# Side-chain swaps in a nanobody against a thioredoxin domain-containing protein

The site on the target, a thioredoxin domain-containing protein from an Acidobacteriota bacterium, posed a mixed chemical problem. Its loops presented a tryptophan and a nonpolar methionine-isoleucine-proline stretch, with acidic and basic side chains close by. A binder had to cover the greasy surfaces while accommodating the charges. All structures and binding changes described here were computed, not measured.

Target sequence: MRTFALFAAFCLSAGSSAAAKLVEIREPARIVDAFAPAASLRVVNVWATWCVPCVEEMSDLRAIGDIFGTQVSIVGVSLDDMIPADRAATRQKVAAFLDQKRISYSNLYYSGKSDALADALRFNGEIPITIIYDRRGRELWRRQGKIDRQKTIAEIKKLLRRNP

Starting nanobody: QVQLVESGGGLVQAGGSLRLSCAASGRNVEIFVMGWFRQAPGKEREFVAVVYVHLDDTDYAHSVKGRFTISRDNAKNTVYLQMNSLKPEDTAVYYCAVLAKPPGGKPQIYWGQGTQVTVSS

The two are predicted to dock like this:
């Protein structure tokens, strides 16, 4: 008999993630600066909070990042600057959204011209789009539209074998 | 092609109300975000209010929060701005802005021609 002392575990907030600082870029050429230099594969995902299939696939991208660790560097490129609203408030909203979704891979807030991004990545401006490059910037694979988790994992495993 | 038709501007006395409307037209257009900006003479265009269609969420400029309400009608692709407790400093041309994608096109922002709102003291 007698009281169990409740030990209040002080949970350190480990939720301060890579998304706590959302770097703004105006030039598509700056995307390359966000990749981890040691990664064998570089993944670009173009997305926005207003894009339902983009949001739906985020857990799949997070899982892919977790599975492949340092071998694969994922960089999200947010098009939320297109929203007709206050830019600073929108950027903060995107950063909070990434934290809420527990996204740990790097993200960029793209404030340049949408045609310039479409030209640089050679797509038609429709999102989501996911593109995989080798470490030298050569395109290896792309998916227009929502990814499939298992098929994408299988493709990344194949690409890693070919690009050690 | 997306076309925007604004209406509801006019002259009103301070403390009065106006309701702006902006209808987005175009066959099979997907609307992502709808909003309002305003520009007073000699000033830069400023954000007023926005609705995020798929998130069912809204944001307002500090200067209008509590007085203005943005809403939309999905069936008509129309956004509204209800403006209450109007002040002379609300005098401006009000612009509708819509982030949308026409069929076979890409998401982009479209602007209305503007509607004048004048608040007299």
């Amino acid at each position: 008999m007698r009281t169990f002392a409740l030990f209040a575990a002080f949970c350190l907030s480990a939720g301060s993630s890579a998304a706590a600082k959302l770097v703004e870029i105006r030039e598509p050429a700056r995307i390359v600066d966000a990749f981890a230099p040691a990664a064998s594969l570089r993944v670009v995902n173009v997305w926005a909070t207003w894009c339902v299939p983009c949001v739906e696939e985020m857990s799949d991208l997070r899982a892919i990042g977790d599975i492949f660790g340092t071998q694969v560097s994922i960089v999200g490129v947010s098009l939320d600057d297109m929203i007709p609203a206050d830019r600073a408030a929108t950027r903060q909203k995107v950063a909070a959204f990434l934290d809420q979704k527990r996204i740990s891979y790097s993200n960029l807030y793209y404030s340049g011209k949408s045609d310039a991004l479409a030209d640089a990545l050679r797509f038609n401006g429709e999102i989501p789009i996911t593109i995989i490059y080798d470490r030298r910037g050569r395109e290896l694979w792309r998916r227009q539209g929502k990814i499939d988790r298992q098929k994408t994992i299988a493709e990344i495993k194949k690409l890693l074998r070919r690009n050690p | 092609q997306v076309q925007l038709v604004e209406s509801g501007g006019g002259l009103v006395q301070a403390g009065g109300s106006l309701r702006l409307s902006c209808a987005a037209s175009g066959r099979n257009v997907e609307i992502f975000v709808m909003g309002w900006f305003r520009q007073a003479p000699g000033k830069e265009r400023e954000f007023v209010a926005v609705v995020y269609v798929h998130l069912d969420d809204t944001d307002y400029a500090h200067s209008v929060k509590g007085r203005f309400t943005i809403s939309r009608d999905n069936a008509k692709n129309t956004v509204y701005l209800q403006m209450n407790s109007l002040k002379p400093e609300d005098t401006a041309v009000y612009y509708c802005a819509v982030l949308a994608k026409p069929p076979g096109g890409k998401p982009q922002i479209y602007w209305g021609q503007g509607t004048q709102v004048t608040v007299s003291s």

Residues were numbered sequentially along each chain, not by an antibody convention. Swaps always refer to the binder, and each candidate was compared with its parent, the best design up to that point.

Candidate 1 carried Y52M/H54D/G105A. In CDR2, Y52 had rested against target I83 and K93, and H54 against target V52, while G105 in CDR3 had grazed target E126. Predicted affinity was greatly reduced, and the starting design remained the parent. No reliable binding arrangement emerged. Losing two rings and placing a charge beside a valine were plausible causes, but the swaps could not be separated.

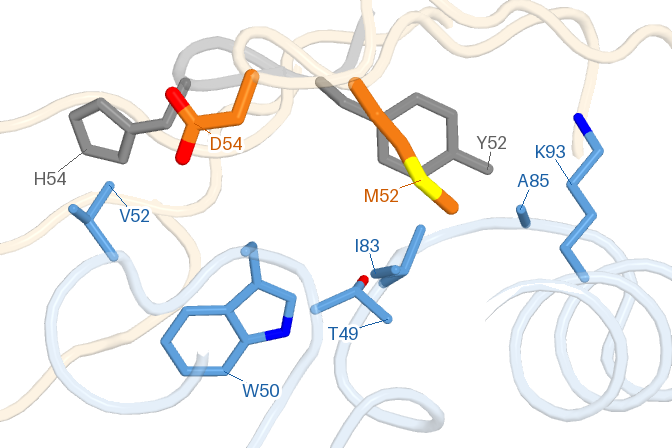
Y52M and H54D are shown near target W50, V52, I83 and K93, with old side chains in gray, new ones in orange and target residues in blue. In every panel, a dashed line is a polar contact in that particular model; the text goes by what most predictions agree on, which may be fewer bonds.

Candidate 2 carried A97V/L99T/I109G, all in CDR3. A97 and I109 had lain against target P84, and L99 against target W50, M82 and I83. Modelled association was strongly disfavored relative to the parent, and the binder could not be placed with confidence. Threonine and glycine offered much less hydrocarbon, which probably left the nonpolar patch poorly covered.

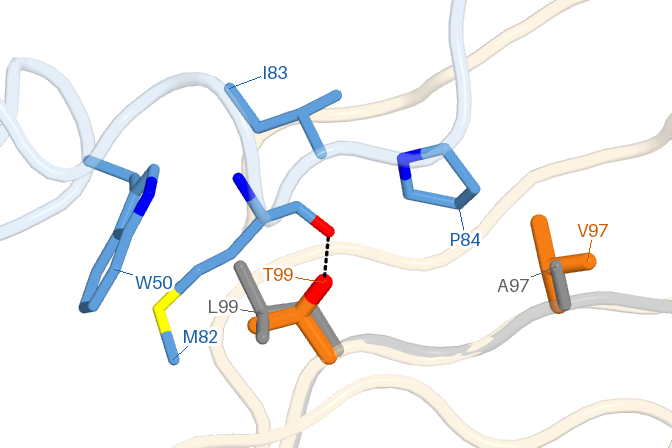
L99T and A97V are shown with target W50, M82, I83 and P84.

Candidate 3 carried K101Y/Q108N in CDR3. K101 had formed a salt bridge with target E126, and Q108 had brushed target M82. The complex was predicted to be less stable. Y101 leaned on target E126 and hydrogen-bonded to the backbone of target I127, binder Y52 reached target W50, and N108 made no lasting contact. These gains may not have repaid the lost charge pair, although Q108N could also have contributed.

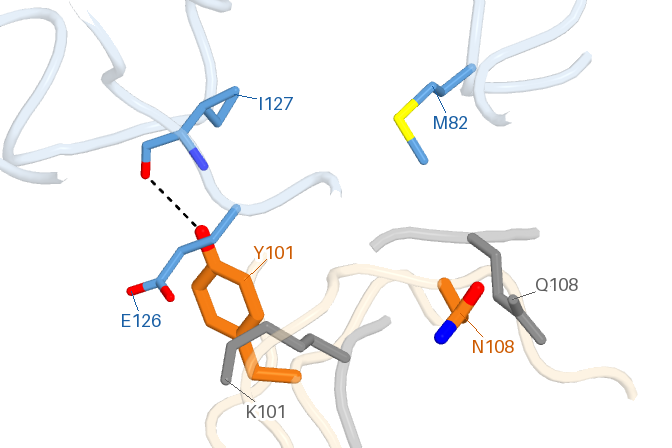
K101Y and Q108N are shown with target M82, E126 and I127.

Candidate 4 carried F32R/Y52H/L99H. F32 in CDR1 had sat against target W50, Y52 against target I83 and K93, and L99 against target W50, M82 and I83. The expected effect was much weaker binding, and no dependable complex was obtained. Making three packing residues more polar at once probably suited this greasy surface badly.

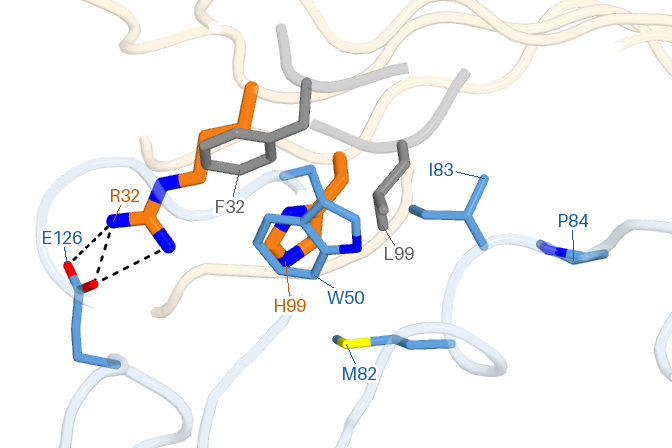
L99H and F32R are shown with target W50, M82, I83, P84 and E126.

Candidate 5 carried F32V/A97V/L99I. F32 and L99 had shared target W50, L99 had also met target M82 and I83, and A97 had touched target P84. Computed affinity fell. V32 still met target W50, but I99 kept only target M82 and I83, and V97 had no stable partner. Binder Y52 traded target K93 for W50. All three new residues were nonpolar but branched near the backbone, suggesting that shape mattered as well as hydrophobicity.

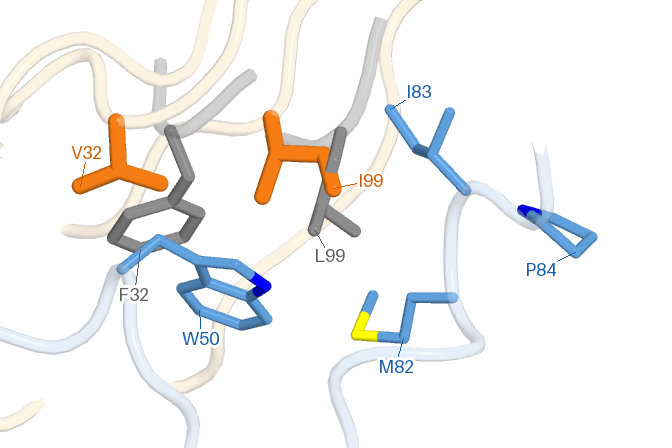
L99I and F32V are shown with target W50, M82, I83 and P84.

Candidate 6 carried F32P/A97F/I109L. F32 had contacted target W50, while A97 and I109 had both contacted target P84. Predicted association was strongly favored, and this candidate became the parent. Each new residue kept its predecessor's partner. Binder L55 gained target T49, and target M82 passed from binder L99 to P107. Phenylalanine may have covered the target's proline ring more fully than alanine, while P32 may have shaped CDR1 favorably, but no single swap could be credited.

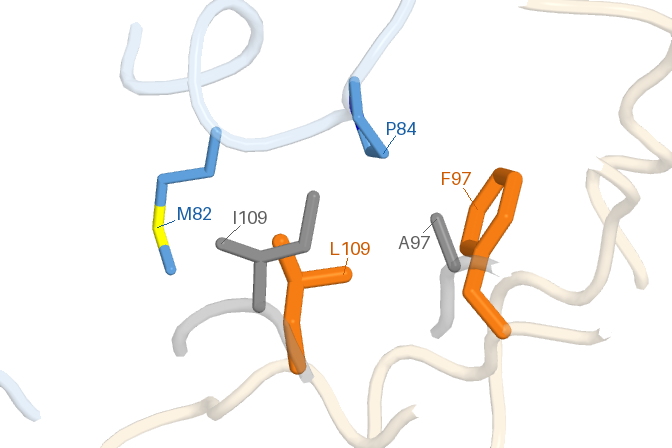
I109L and A97F are shown with target M82 and P84.

Candidate 7 carried G104A/G105A in CDR3. Both glycines had skimmed target E126, and G104 also target N124. The modelled complex was about as stable as before, so the parent stayed. Both alanines only grazed target E126, suggesting that the added methyl groups found little to bury.

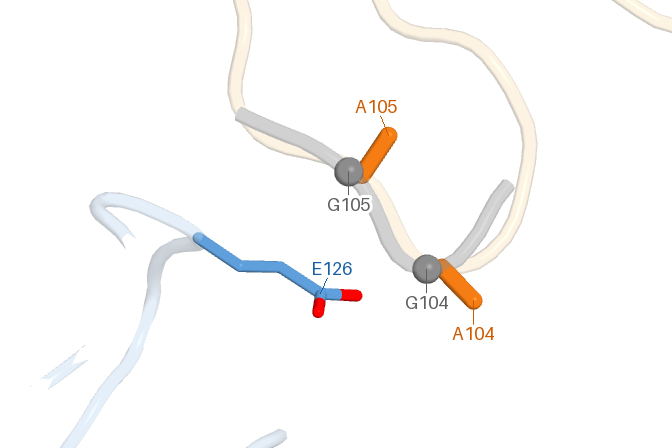
G104A and G105A are shown with target E126.

Candidate 8 carried L109P alone, replacing a leucine that had lain against target P84. Binding was predicted to become much weaker. P109 held no persistent contact, binder Y52 lost target K93, and binder L99 lost target I83. Proline lacks leucine's reach and constrains the backbone, either of which could have unsettled the neighboring packing.

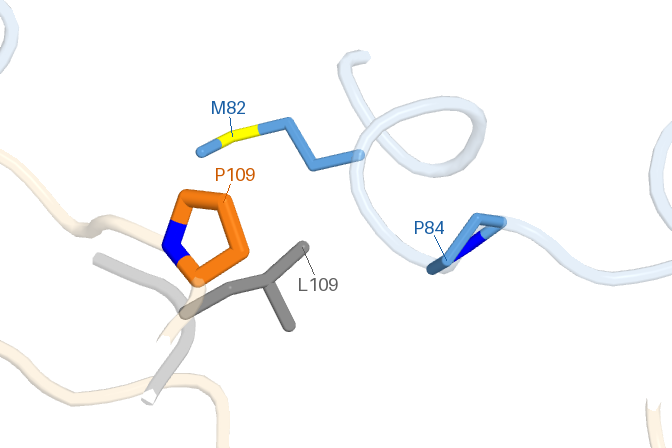
L109P is shown with target M82 and P84.

Candidate 9 carried G105R/L109Y. G105 had brushed target E126, and L109 had rested on target P84. Predicted affinity dropped sharply. R105 remained marginal, whereas Y109 pressed against target M82 and P84 and hydrogen-bonded to the backbone of target M82 and I83. Binder F47 gained target P84, but binder L99, P107 and W111 lost target I83, M82 and P84, respectively. The larger ring may have displaced its neighbors, although a cost from arginine was not excluded.

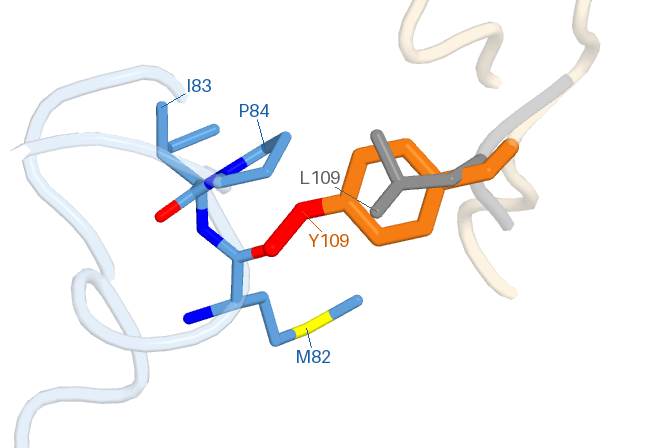
L109Y is shown with target M82, I83 and P84.

Candidate 10 carried K101Y alone. In this parent, K101 had made only a glancing contact with target I127. Computed association was on par with the parent, which was retained. Y101 settled against target W50 without evident benefit. Unlike in candidate 3, there was no salt bridge to lose, which might explain the milder result.

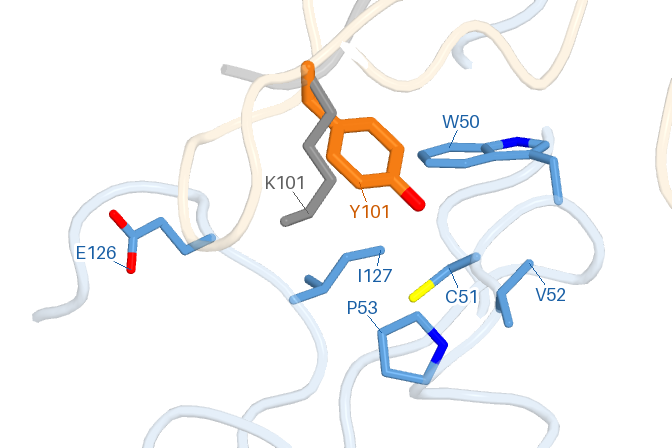
K101Y is shown with target W50, V52, E126 and I127.

Candidate 11 carried P103L, at a CDR3 position that had lacked any steady contact. The complex was expected to be about equally stable, and the swap was not kept. L103 also stayed clear of the target, so its extra hydrocarbon presumably went unused.

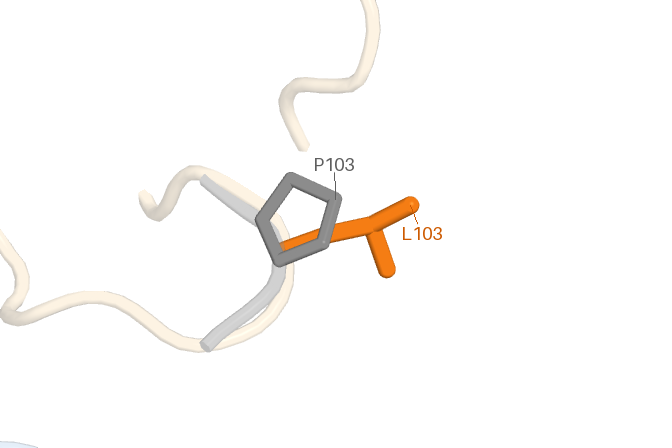
P103L is shown with no target residue near enough to be drawn.

Candidate 12 carried E30D/P32F in CDR1. E30 had grazed target V52, and P32 had sat against target W50. The predicted effect was much weaker binding. F32 still met target W50, but D30 lost touch with the target, binder L55 lost target T49, and binder L99 lost target I83. The T49 contact had arrived with P32 and now left with it, hinting that proline helped seat nearby loops, though E30D confounded the comparison.

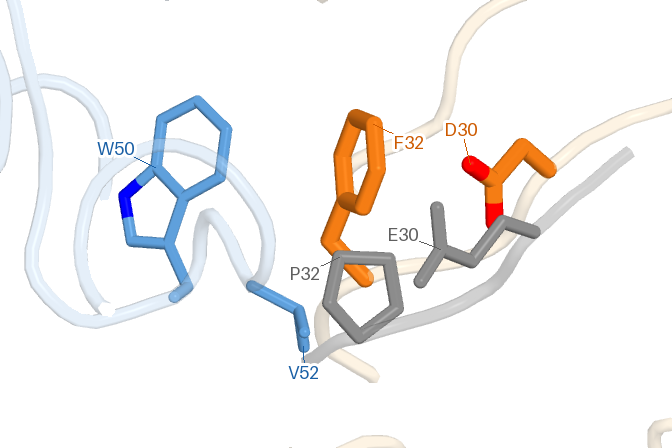
P32F and E30D are shown with target W50 and V52.

Candidate 13 carried L55F in CDR2, where leucine had contacted target T49 and F97. Modelled affinity was essentially unchanged, and the parent was kept. F55 lay against target W50 and V55 instead, apparently exchanging one packing arrangement for a comparable one.

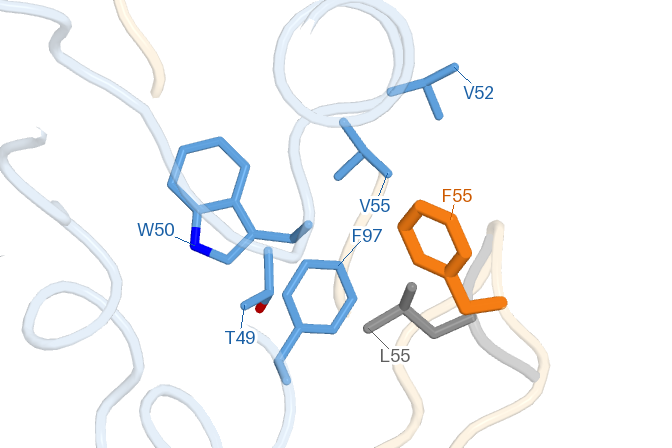
L55F is shown with target T49, W50, V55 and F97.

Candidate 14 carried D57Q/F97Y/L99E. D57 in CDR2 had formed a salt bridge with target K93, binder F97 had covered target P84, and L99 had met target W50 and I83. Predicted association was heavily disfavored, with no trustworthy placement of the binder. Burying a carboxylate at position 99 was a likely penalty, but the added hydroxyl and the removed charge pair could also have mattered.

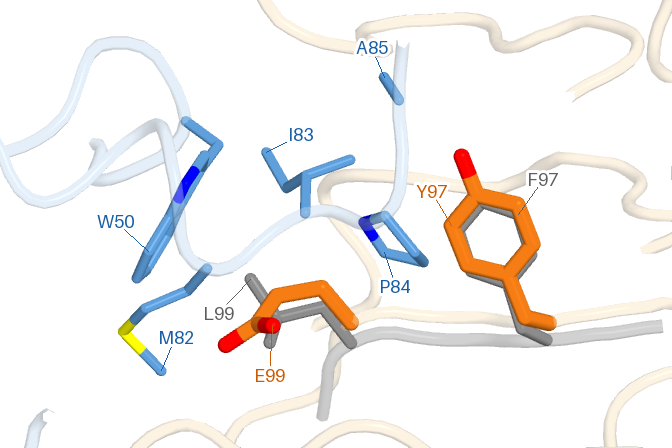
L99E and F97Y are shown with target W50, M82, I83 and P84.

Candidate 15 carried P107H in CDR3, where proline had touched target W50 and M82. The complex was predicted to be more stable, and this candidate became the parent. H107 kept only target W50, while binder K101 came to rest against target E126. The imidazole may have suited the tryptophan ring better, or removing proline may have let the loop adjust.

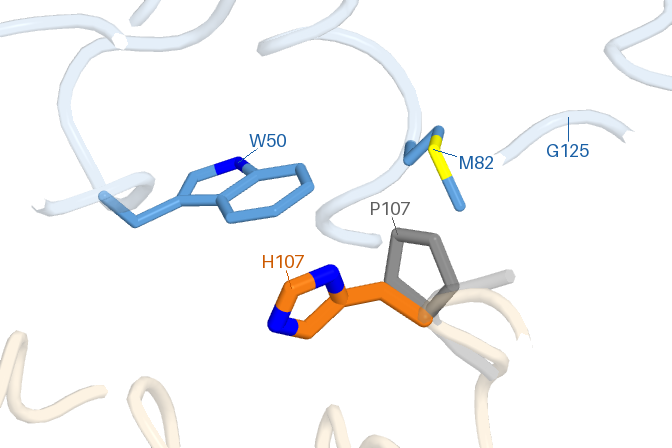
P107H is shown with target W50, M82 and G125.

Candidate 16 carried D59Q/G105T. D59 in CDR2 had leaned on target K93, and G105 had skimmed target E126. Binding was expected to become stronger, and both swaps were adopted. Q59 lightly touched target A85, D86, A89, T90 and K93, while T105 stayed peripheral. Binder K106 gained packing against target E126 as binder K101 lost it, and binder F97 lost target I83. Removing a negative charge near target D86 might have helped, but the contacts did not clearly explain the gain.

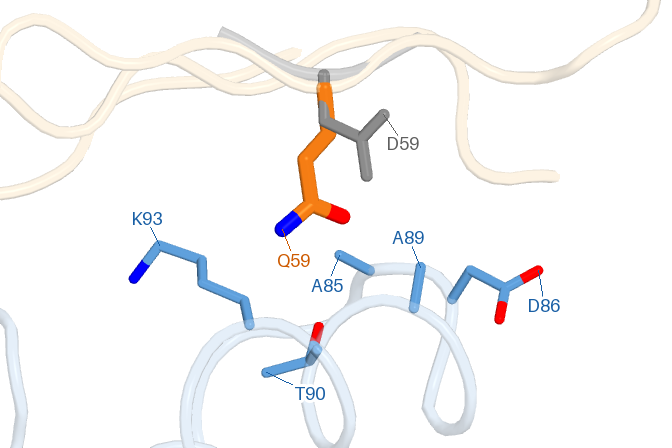
D59Q is shown with target A85, D86, A89, T90 and K93.

The best design overall was candidate 16, which carried F32P/D59Q/A97F/G105T/P107H/I109L. It was predicted to bind far better than the starting nanobody, and its interface was modelled with confidence.

Final nanobody: QVQLVESGGGLVQAGGSLRLSCAASGRNVEIPVMGWFRQAPGKEREFVAVVYVHLDDTQYAHSVKGRFTISRDNAKNTVYLQMNSLKPEDTAVYYCFVLAKPPGTKHQLYWGQGTQVTVSS

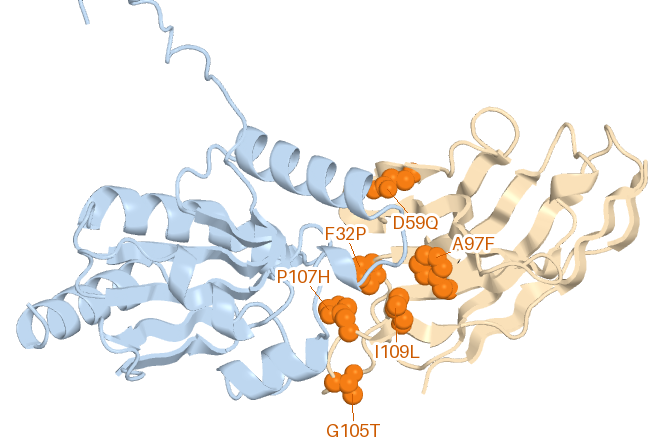
The whole final complex is shown with the target in pale blue, the binder in pale orange and the side chains that differ from the start as orange spheres.

The predictions favored close, largely nonpolar coverage of target W50, I83 and P84. Binder P32, V33, Y52, L99 and H107 surrounded target W50, with V33, Y52 and L99 also reaching target I83. Target P84 was enclosed by binder F97 and L109 together with framework F37 and W111. The preferred combination was thus a compact proline at 32, aromatic rings at 52, 97 and 107, and leucines at 99 and 109, although only the choices at 107 and 109 were tested singly. At the edge, binder K101 and K106 formed salt bridges with target E126 and D115, while positions 55, 101 and 103–105 tolerated some variation.

The predictions argued against proline at 109 and against combinations that put polar or charged residues at 32 or 99, valine at 97, or glycine or tyrosine at 109. New hydrogen bonds did not guarantee better predicted binding, and preserving the packing around the target's tryptophan and proline appeared to matter more.